Side-chain edits in a minibinder against an Acinetobacter Roadblock/LC7 domain-containing protein

Target sequence: MIGQFSRTAMVFIEKTLRECEQCIGFSGAALSSPDGLVLAMHGQISGDEAAACASSLFVESETALSYIGESEPRMMLLWTANKLLALHLLKNGSIFFVTSTEKNNFNAVLKFSLETSKKLDNALSIMG

Starting binder, 69 residues: MNLEEGLAIVEEAKKDPRYIPILVNLDGDPDSGSFNILQMRRNPDNPRFLDVIIHTKDGPPVDVIIPAR

The two are predicted to dock like this:
Amino acid sequence: MIGQFSRTAMVFIEKTLRECEQCIGFSGAALSSPDGLVLAMHGQISGDEAAACASSLFVESETALSYIGESEPRMMLLWTANKLLALHLLKNGSIFFVTSTEKNNFNAVLKFSLETSKKLDNALSIMG
Amino acid sequence: MNLEEGLAIVEEAKKDPRYIPILVNLDGDPDSGSFNILQMRRNPDNPRFLDVIIHTKDGPPVDVIIPAR
Repeated sequence: MIGQFSRTAMVFIEKTLRECEQCIGFSGAALSSPDGLVLAMHGQISGDEAAACASSLFVESETALSYIGESEPRMMLLWTANKLLALHLLKNGSIFFVTSTEKNNFNAVLKFSLETSKKLDNALSIMG
Repeated sequence: MNLEEGLAIVEEAKKDPRYIPILVNLDGDPDSGSFNILQMRRNPDNPRFLDVIIHTKDGPPVDVIIPAR
């Protein structure tokens, strides 16, 4: 079922991604499947950002952390040359991420992305 | 570790361009203090693997090699 959403869910997802323009320094936002398929996107998402933010990064991080007995991560931040990427693993296994050019106020970016991920989680569980 | 501690490690890690620093949160709550830092790179001798350096609060960094996805 991951990677297959109802029409109503897809409309909500697309609207929510467009609302990510409210994020300080907004560059792009996307929802991807655990397999790395981008299901929806808005703004500027490069191939490198899509590849880095696909499910492989969460799986690879989980594998590495398992060597020290840690659980799977639910959220990640990474910095590329000119952007901050905030990534959230949703309950349905998809990955929401937002990218921002904000260099100093990363807490505002993180707060926005966390609130948006919760909105997606809540709505998608109801529509699901 | 908490977010401030994790960010300090990330800033130091950025000085080594061989690796991409990643701040991970296990709980999905940035206020929980459940952060770890990963430094990841594709293994230069065998691109089917990743080199990962793991930073936690309670010990020295741990080096692991994992399959690349």

The site had two adjoining parts. Binder L23 and N25 formed backbone hydrogen bonds with the target strand running from R74 to W79, while the binder's first helix lay against target W79 and F106. Alongside, the binder's sheet covered a target helix bearing E60, S61, A64, L65, Y67 and I68. All structures and binding outcomes here were predicted by computation, and none was measured experimentally. Each variant was built from and compared with the best design so far, called the parent. Edited positions always belong to the binder.

1. The first variant changed I to F at position 54, a strand residue that rested on target A64 and I68. The modelled interface deteriorated. F54 touched target L65 and I68 but left A64, and binder L38 lost its contact with L65. The ring probably fitted this part of the helix less well and disturbed neighbouring packing.

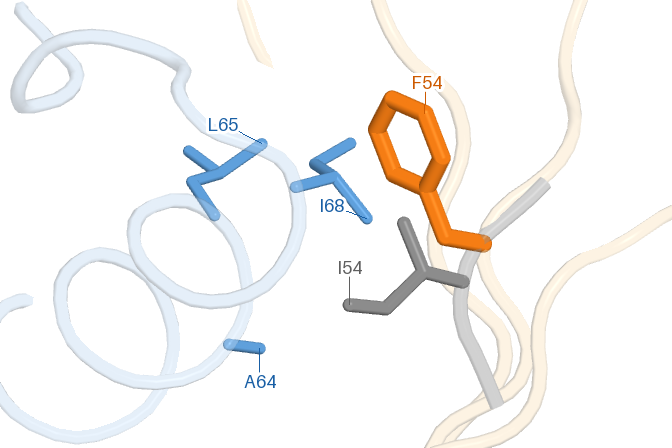
I to F at position 54 beside target A64, L65 and I68, with the old side chain gray, the new one orange and target residues blue. Throughout, dashed lines are the polar contacts of just the one model drawn; the discussion ignores those that don't recur across predictions.

2. Three edits came together: L to W at position 26, V to L at 64 and I to R at 65. L26 had touched target E70 and P73, V64 had covered A64 and Y67, and I65 had grazed Y67. The combination was predicted to impair binding. W26 exchanged P73 for S71, L64 kept both partners, and R65 made no lasting contact. Binder I66 also lost target A64 and Y67, so the cost may have arisen in several places.

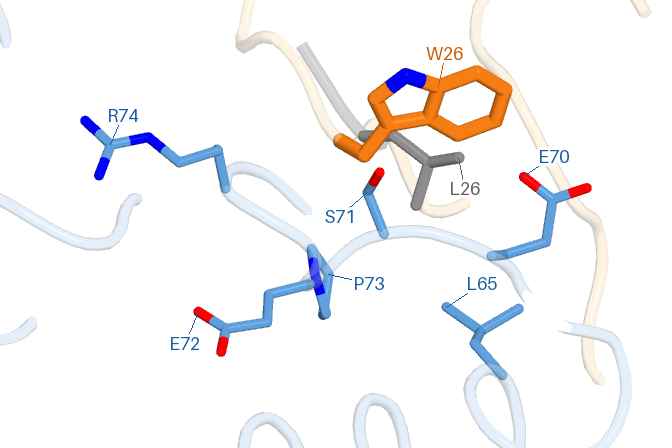
L to W at position 26, near target E70, S71 and P73.

3. This variant changed L to R at position 7, N to K at 36 and V to I at 64. On the target, L7 had contacted W79 and F106, N36 had met L65, and V64 had touched A64 and Y67. Predicted binding was about the same, and the parent stayed. K36 formed a salt bridge with target E70, R7 lost W79, and I64 retained its partners. Gains and losses may have cancelled.

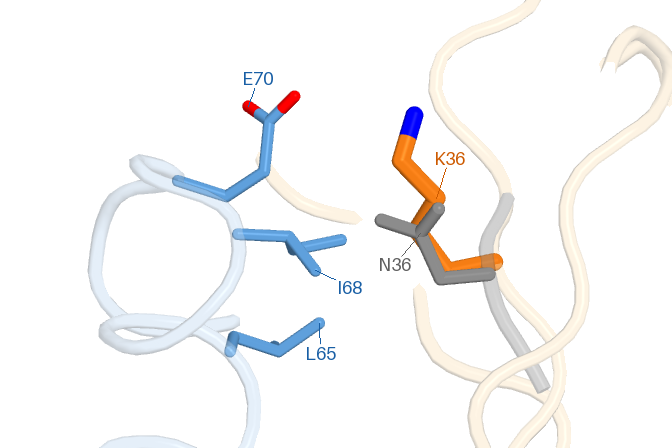
N to K at position 36, with target L65, I68 and E70.

4. The edit was R to Q at position 69, the binder's last residue, which lay against target S56, V59 and E60 and hydrogen-bonded to E60 through its backbone. It was predicted to improve binding, and this variant became the parent. Q69 made the same contacts, so they did not explain the advantage of the shorter, neutral side chain.

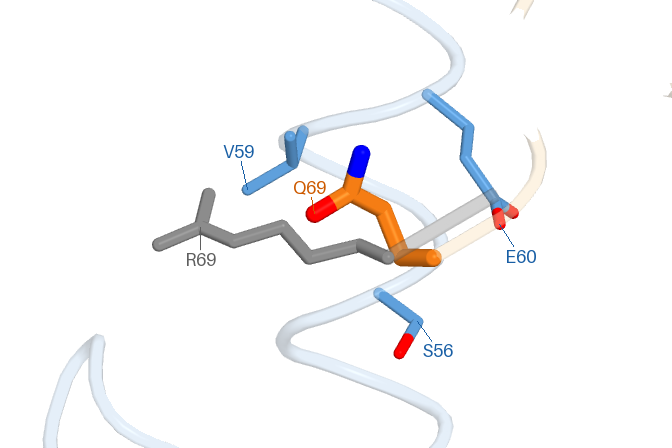
R to Q at position 69, beside target S56, V59 and E60.

5. Next came V to F at position 64, where valine sat against target A64 and Y67. The modelled interface deteriorated. F64 still touched both residues, leaving the cause uncertain. With leucine in an impaired variant and isoleucine in a neutral one, this strand position may have preferred a β-branched side chain.

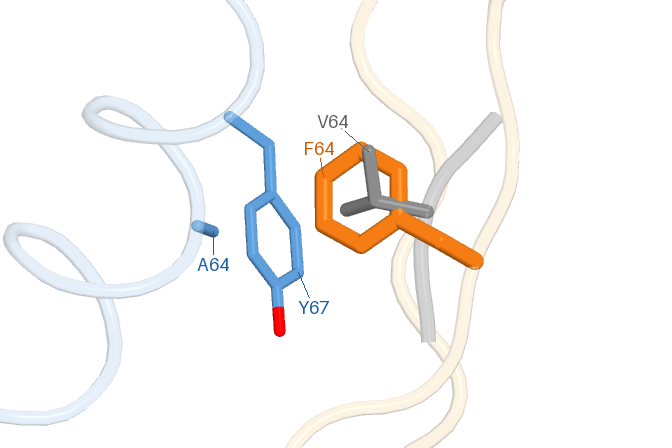
V to F at position 64, against target A64 and Y67.

6. The edits were K to D at position 14, V to Y at 24 and P to N at 67. K14 had lain on target W79, V24 on M76, and P67 had brushed E60. Together they were predicted to impair binding severely. Neither D14 nor N67 held a target contact, and Y24 met L65 and P73 instead of M76. Binder I22 and L26 also lost contacts. Aspartate lacks lysine's long aliphatic stem for covering tryptophan, and tyrosine may have crowded the paired strands, but these effects were not separated.

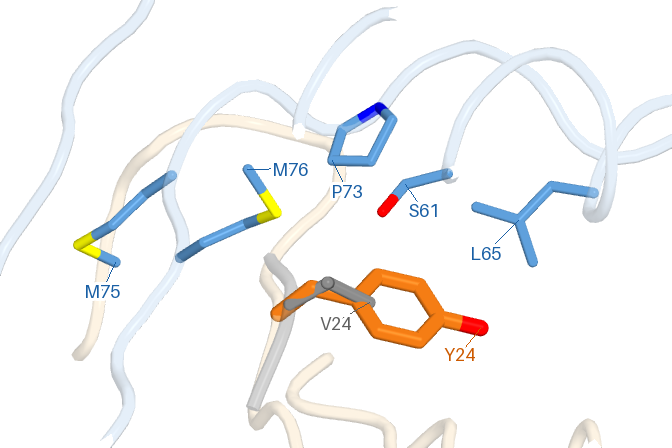
V to Y at position 24, among target L65, P73 and M76.

7. Changing V to W at position 62 enlarged a residue that touched target I68. The modelled interface was essentially unchanged, and the edit was not kept. W62 also touched only I68, suggesting room for a ring but little extra surface for it to bury.

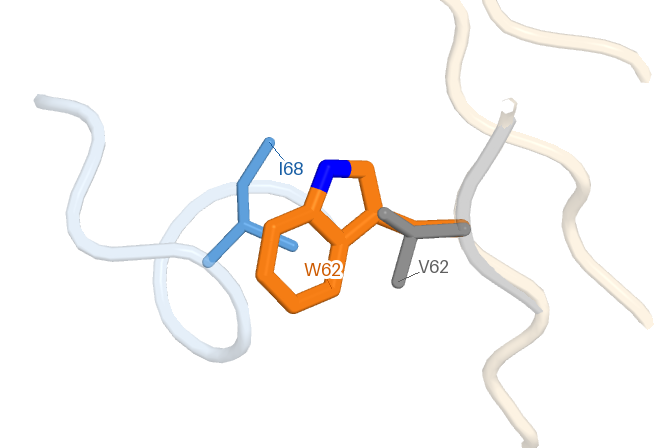
V to W at position 62, next to target I68.

8. This variant combined L to I at position 7, P to L at 21 and L to S at 23. L7 had contacted target W79 and F106, P21 had skimmed L77 to W79, and L23 had rested on L77 and W79. The set was predicted to impair binding. L21 gained packing and a backbone hydrogen bond with W79, but I7 only grazed F106. S23 kept its backbone bond to L77 without packing against it. Lost hydrophobic contact plausibly outweighed the added bond.

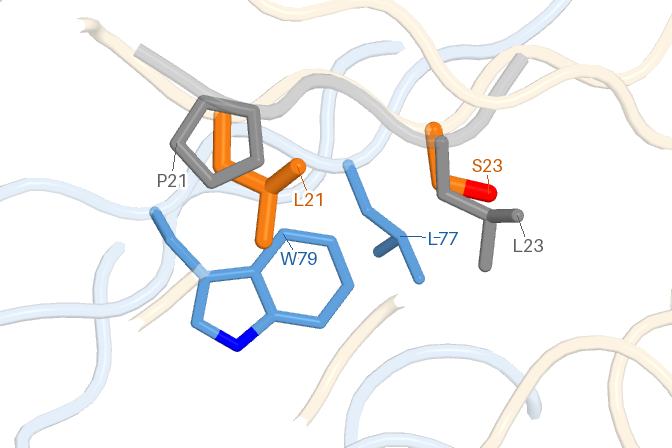
L to S at position 23 and P to L at 21, with target L77 and W79.

9. A single edit, L to V at position 38, shortened a side chain that reached target S61 and L65. The modelled interface deteriorated. V38 retained only L65, so leucine's extra length probably helped fill the space between binder sheet and target helix.

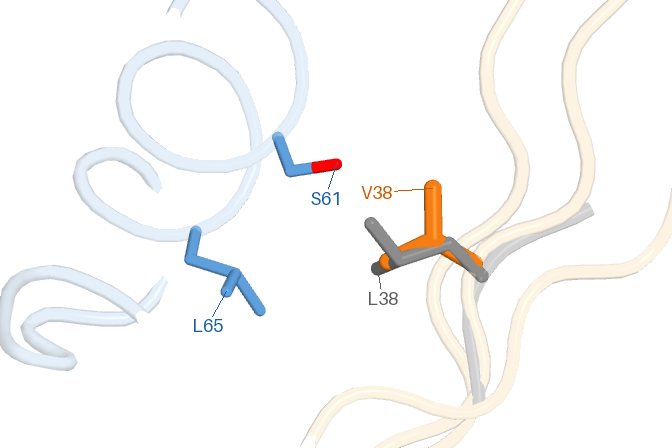
L to V at position 38, facing target S61 and L65.

10. In a binder loop, P to V at position 30 replaced a residue touching target M75 and L114. Predicted binding hardly moved, and proline was retained. V30 traded M75 for L110 while keeping L114, perhaps an even exchange of nonpolar contacts.

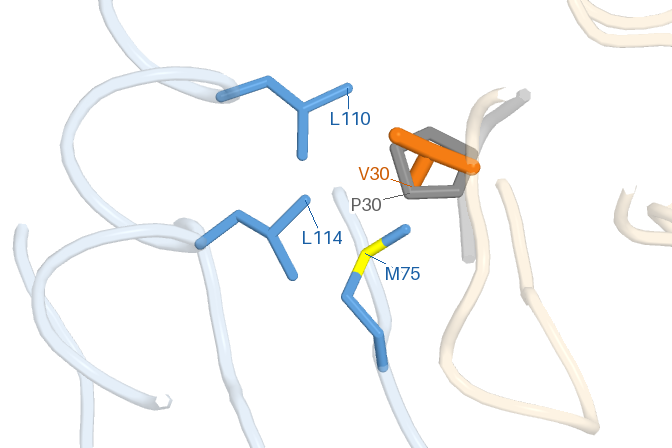
P to V at position 30, near target M75, L110 and L114.

11. The next edits were L to Y at position 7, G to A at 28 and L to I at 38. L7 had met target W79 and F106, G28 had brushed R74 and L114, and L38 had spanned S61 and L65. The modelled interface deteriorated. Y7 lost W79, A28 grazed only L114, and I38 lost L65. Although no edit was isolated, both β-branched replacements at 38 had now given up one of leucine's partners, suggesting that shape mattered there.

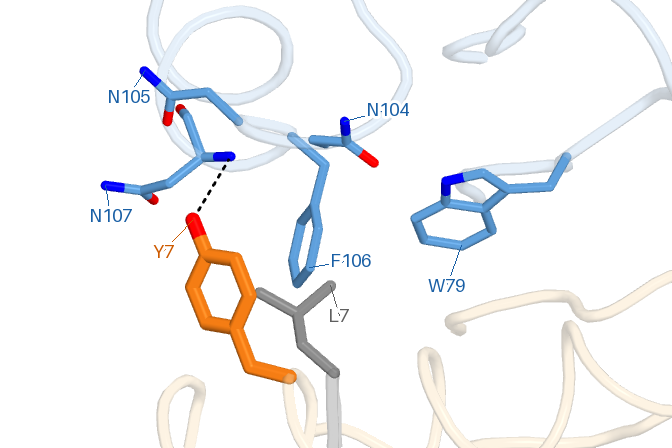
L to Y at position 7, with target W79, F106 and N107.

12. The edit I to R at position 66 replaced a strand residue lying on target E60, T63 and A64. It was predicted to impair binding greatly. R66 touched T63 and Y67 and formed no salt bridge with E60, while binder V64 lost target A64. A long, charged side chain was probably a poor substitute for compact hydrophobic packing.

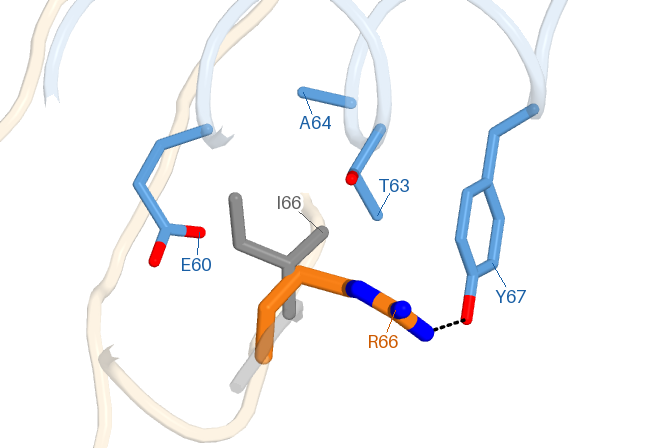
I to R at position 66, beside target E60, T63, A64 and Y67.

13. This variant changed L to V at position 23, F to L at 35 and M to H at 40. L23 had covered target L77 and W79, F35 had met M75, and M40 had reached E60 and S61. The edits were predicted to impair binding. V23 preserved its contacts, but L35 only grazed M75 and H40 only brushed L57. Reduced packing at 35 and 40 offered a likely explanation.

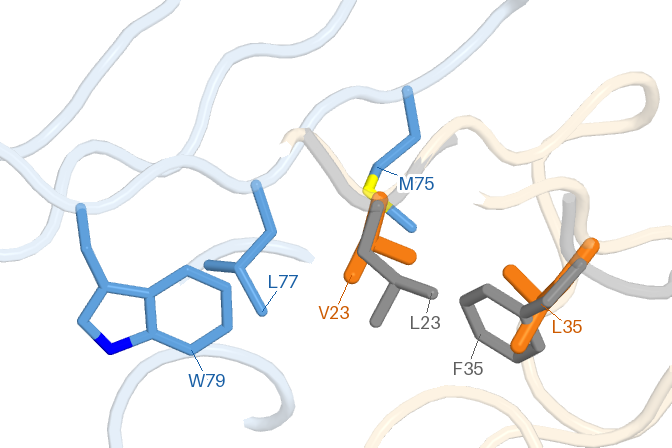
L to V at position 23 and F to L at 35, with target M75, L77 and W79.

14. Here the edits were L to M at position 7, G to R at 59 and A to G at 68. L7 had touched target W79 and F106, G59 had no lasting partner, and A68 had skimmed E60. The modelled interface improved, and all three edits entered the parent. M7 kept both aromatic partners, R59 brushed target I68, and G68 still skimmed E60. Binder L3 gained contact with F106. Flexible methionine may have suited the aromatic pair, though its own contribution was not isolated.

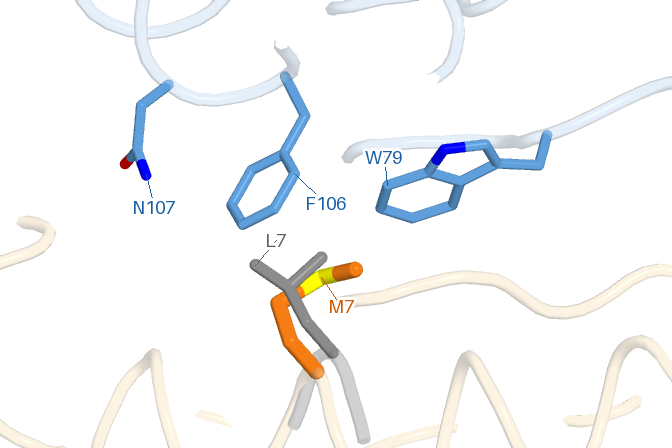
L to M at position 7, near target W79, F106 and N107.

15. The variant carried I to V at position 37, T to D at 56 and G to A at 68. I37 had no regular target contact, while T56 and G68 had lightly touched target I68 and E60, respectively. These edits were predicted to improve binding and were carried forward. D56 settled against I68, despite lying near the like charge of target E70, while V37 and A68 gained no contacts. Closer packing or changes within the binder may have helped.

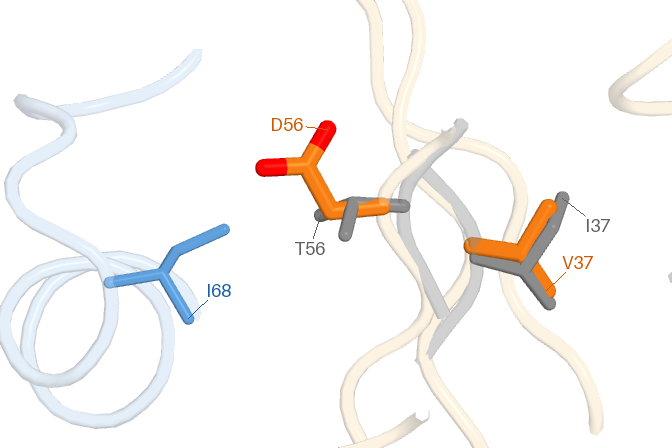
T to D at position 56 and I to V at 37, with target I68.

16. The edits were V to D at position 24, L to F at 26 and D to N at 56. V24 had contacted target L65 and M76, L26 had met E70 and P73, and D56 had rested on I68. The modelled interface deteriorated sharply. The binder could not be placed reliably, so no new contacts could be assigned. Putting a charged aspartate against two hydrophobic residues was one plausible cause.

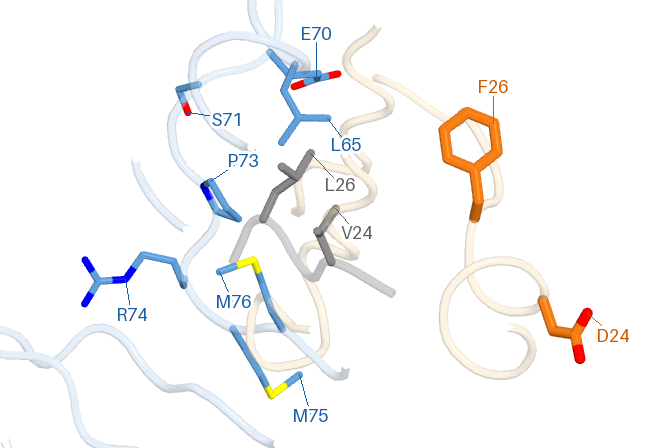
L to F at position 26 and V to D at 24, laid onto the parent's pose near target L65, E70, P73 and M76.

17. This variant combined I to F at position 22, L to D at 26 and P to Y at 30. I22 had lain on target M76 and L78, L26 on E70 and P73, and P30 on M75 and L114. The combination was predicted to impair binding severely. The binder shifted, leaving F22 grazing L77, D26 near the like-charged E70, and Y30 without a stable partner. Lost packing and charge repulsion may both have contributed.

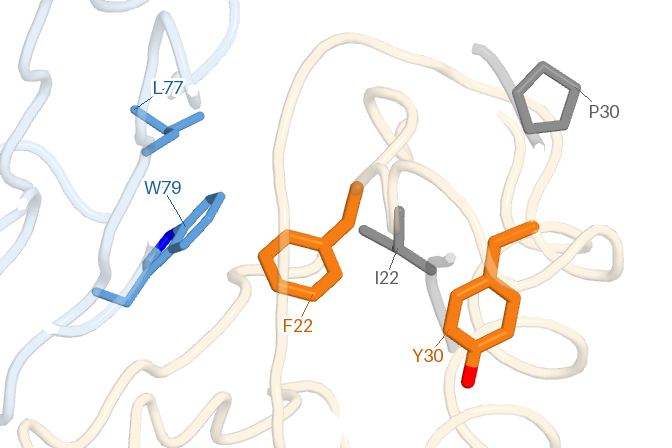
I to F at position 22 and P to Y at 30, with the parent laid onto the variant's pose beside target L77 and W79.

18. The edits were A to L at position 13, Y to R at 19 and Q to N at 69. Of the old residues, only Q69 had consistently touched the target, at S56, V59 and E60. The modelled interface deteriorated greatly. N69 kept the backbone hydrogen bond but lost its packing, and binder P21 lost a backbone bond to target W79. Asparagine may have been too short, while L13 and R19, still without target partners, may have disturbed the binder's fold.

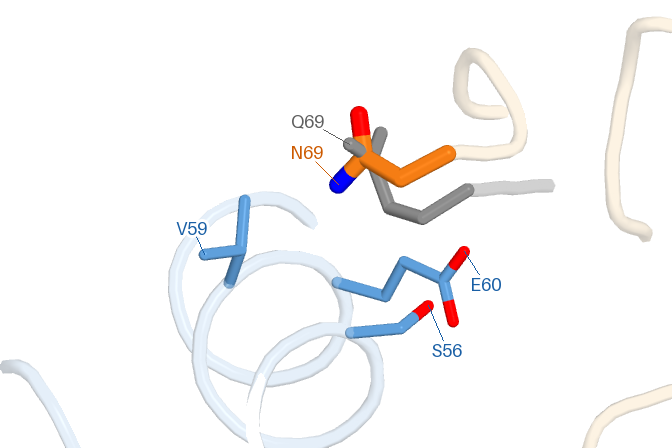
Q to N at position 69, beside target S56, V59 and E60.

The best design was variant 15, predicted to bind far better than the start. It carried L to M at position 7, I to V at 37, T to D at 56, G to R at 59 and R to Q at 69.

Final sequence: MNLEEGMAIVEEAKKDPRYIPILVNLDGDPDSGSFNVLQMRRNPDNPRFLDVIIHDKDRPPVDVIIPAQ

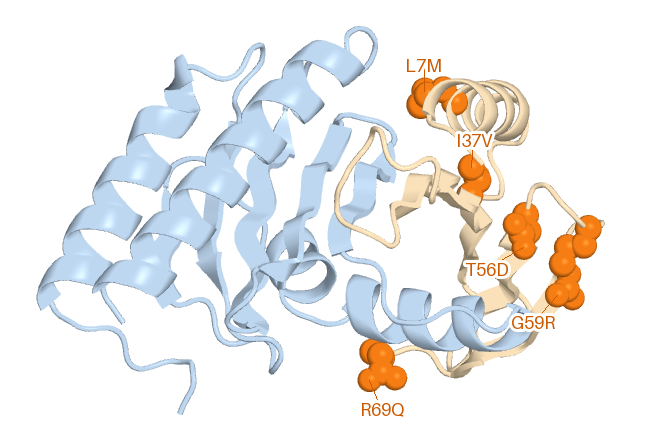
The final complex, with the target pale blue, the binder pale orange and side chains that differ from the start as orange spheres.

Against this target, the predictions favored a binder that paired its backbone at positions 21, 23 and 25 with the target strand and surrounded that pairing with hydrophobic side chains: I22, L23, V24, L26 and F35. At binder position 7, methionine or leucine reached both target W79 and F106. Over the target helix, the preferred binder residues were nonpolar and closely fitted, namely L38, M40, I54, V64 and I66. Glutamine at 69 was the only individually isolated gain, whereas M7, V37, D56 and R59 were favored as members of groups.

Binder positions 30 and 62 tolerated valine and tryptophan, respectively. The predictions argued against phenylalanine at 54 or 64, shortening L38, and especially arginine at 66. Less directly, because the edits came in combinations, they also disfavored aspartate or aromatic rings at 24 and 26.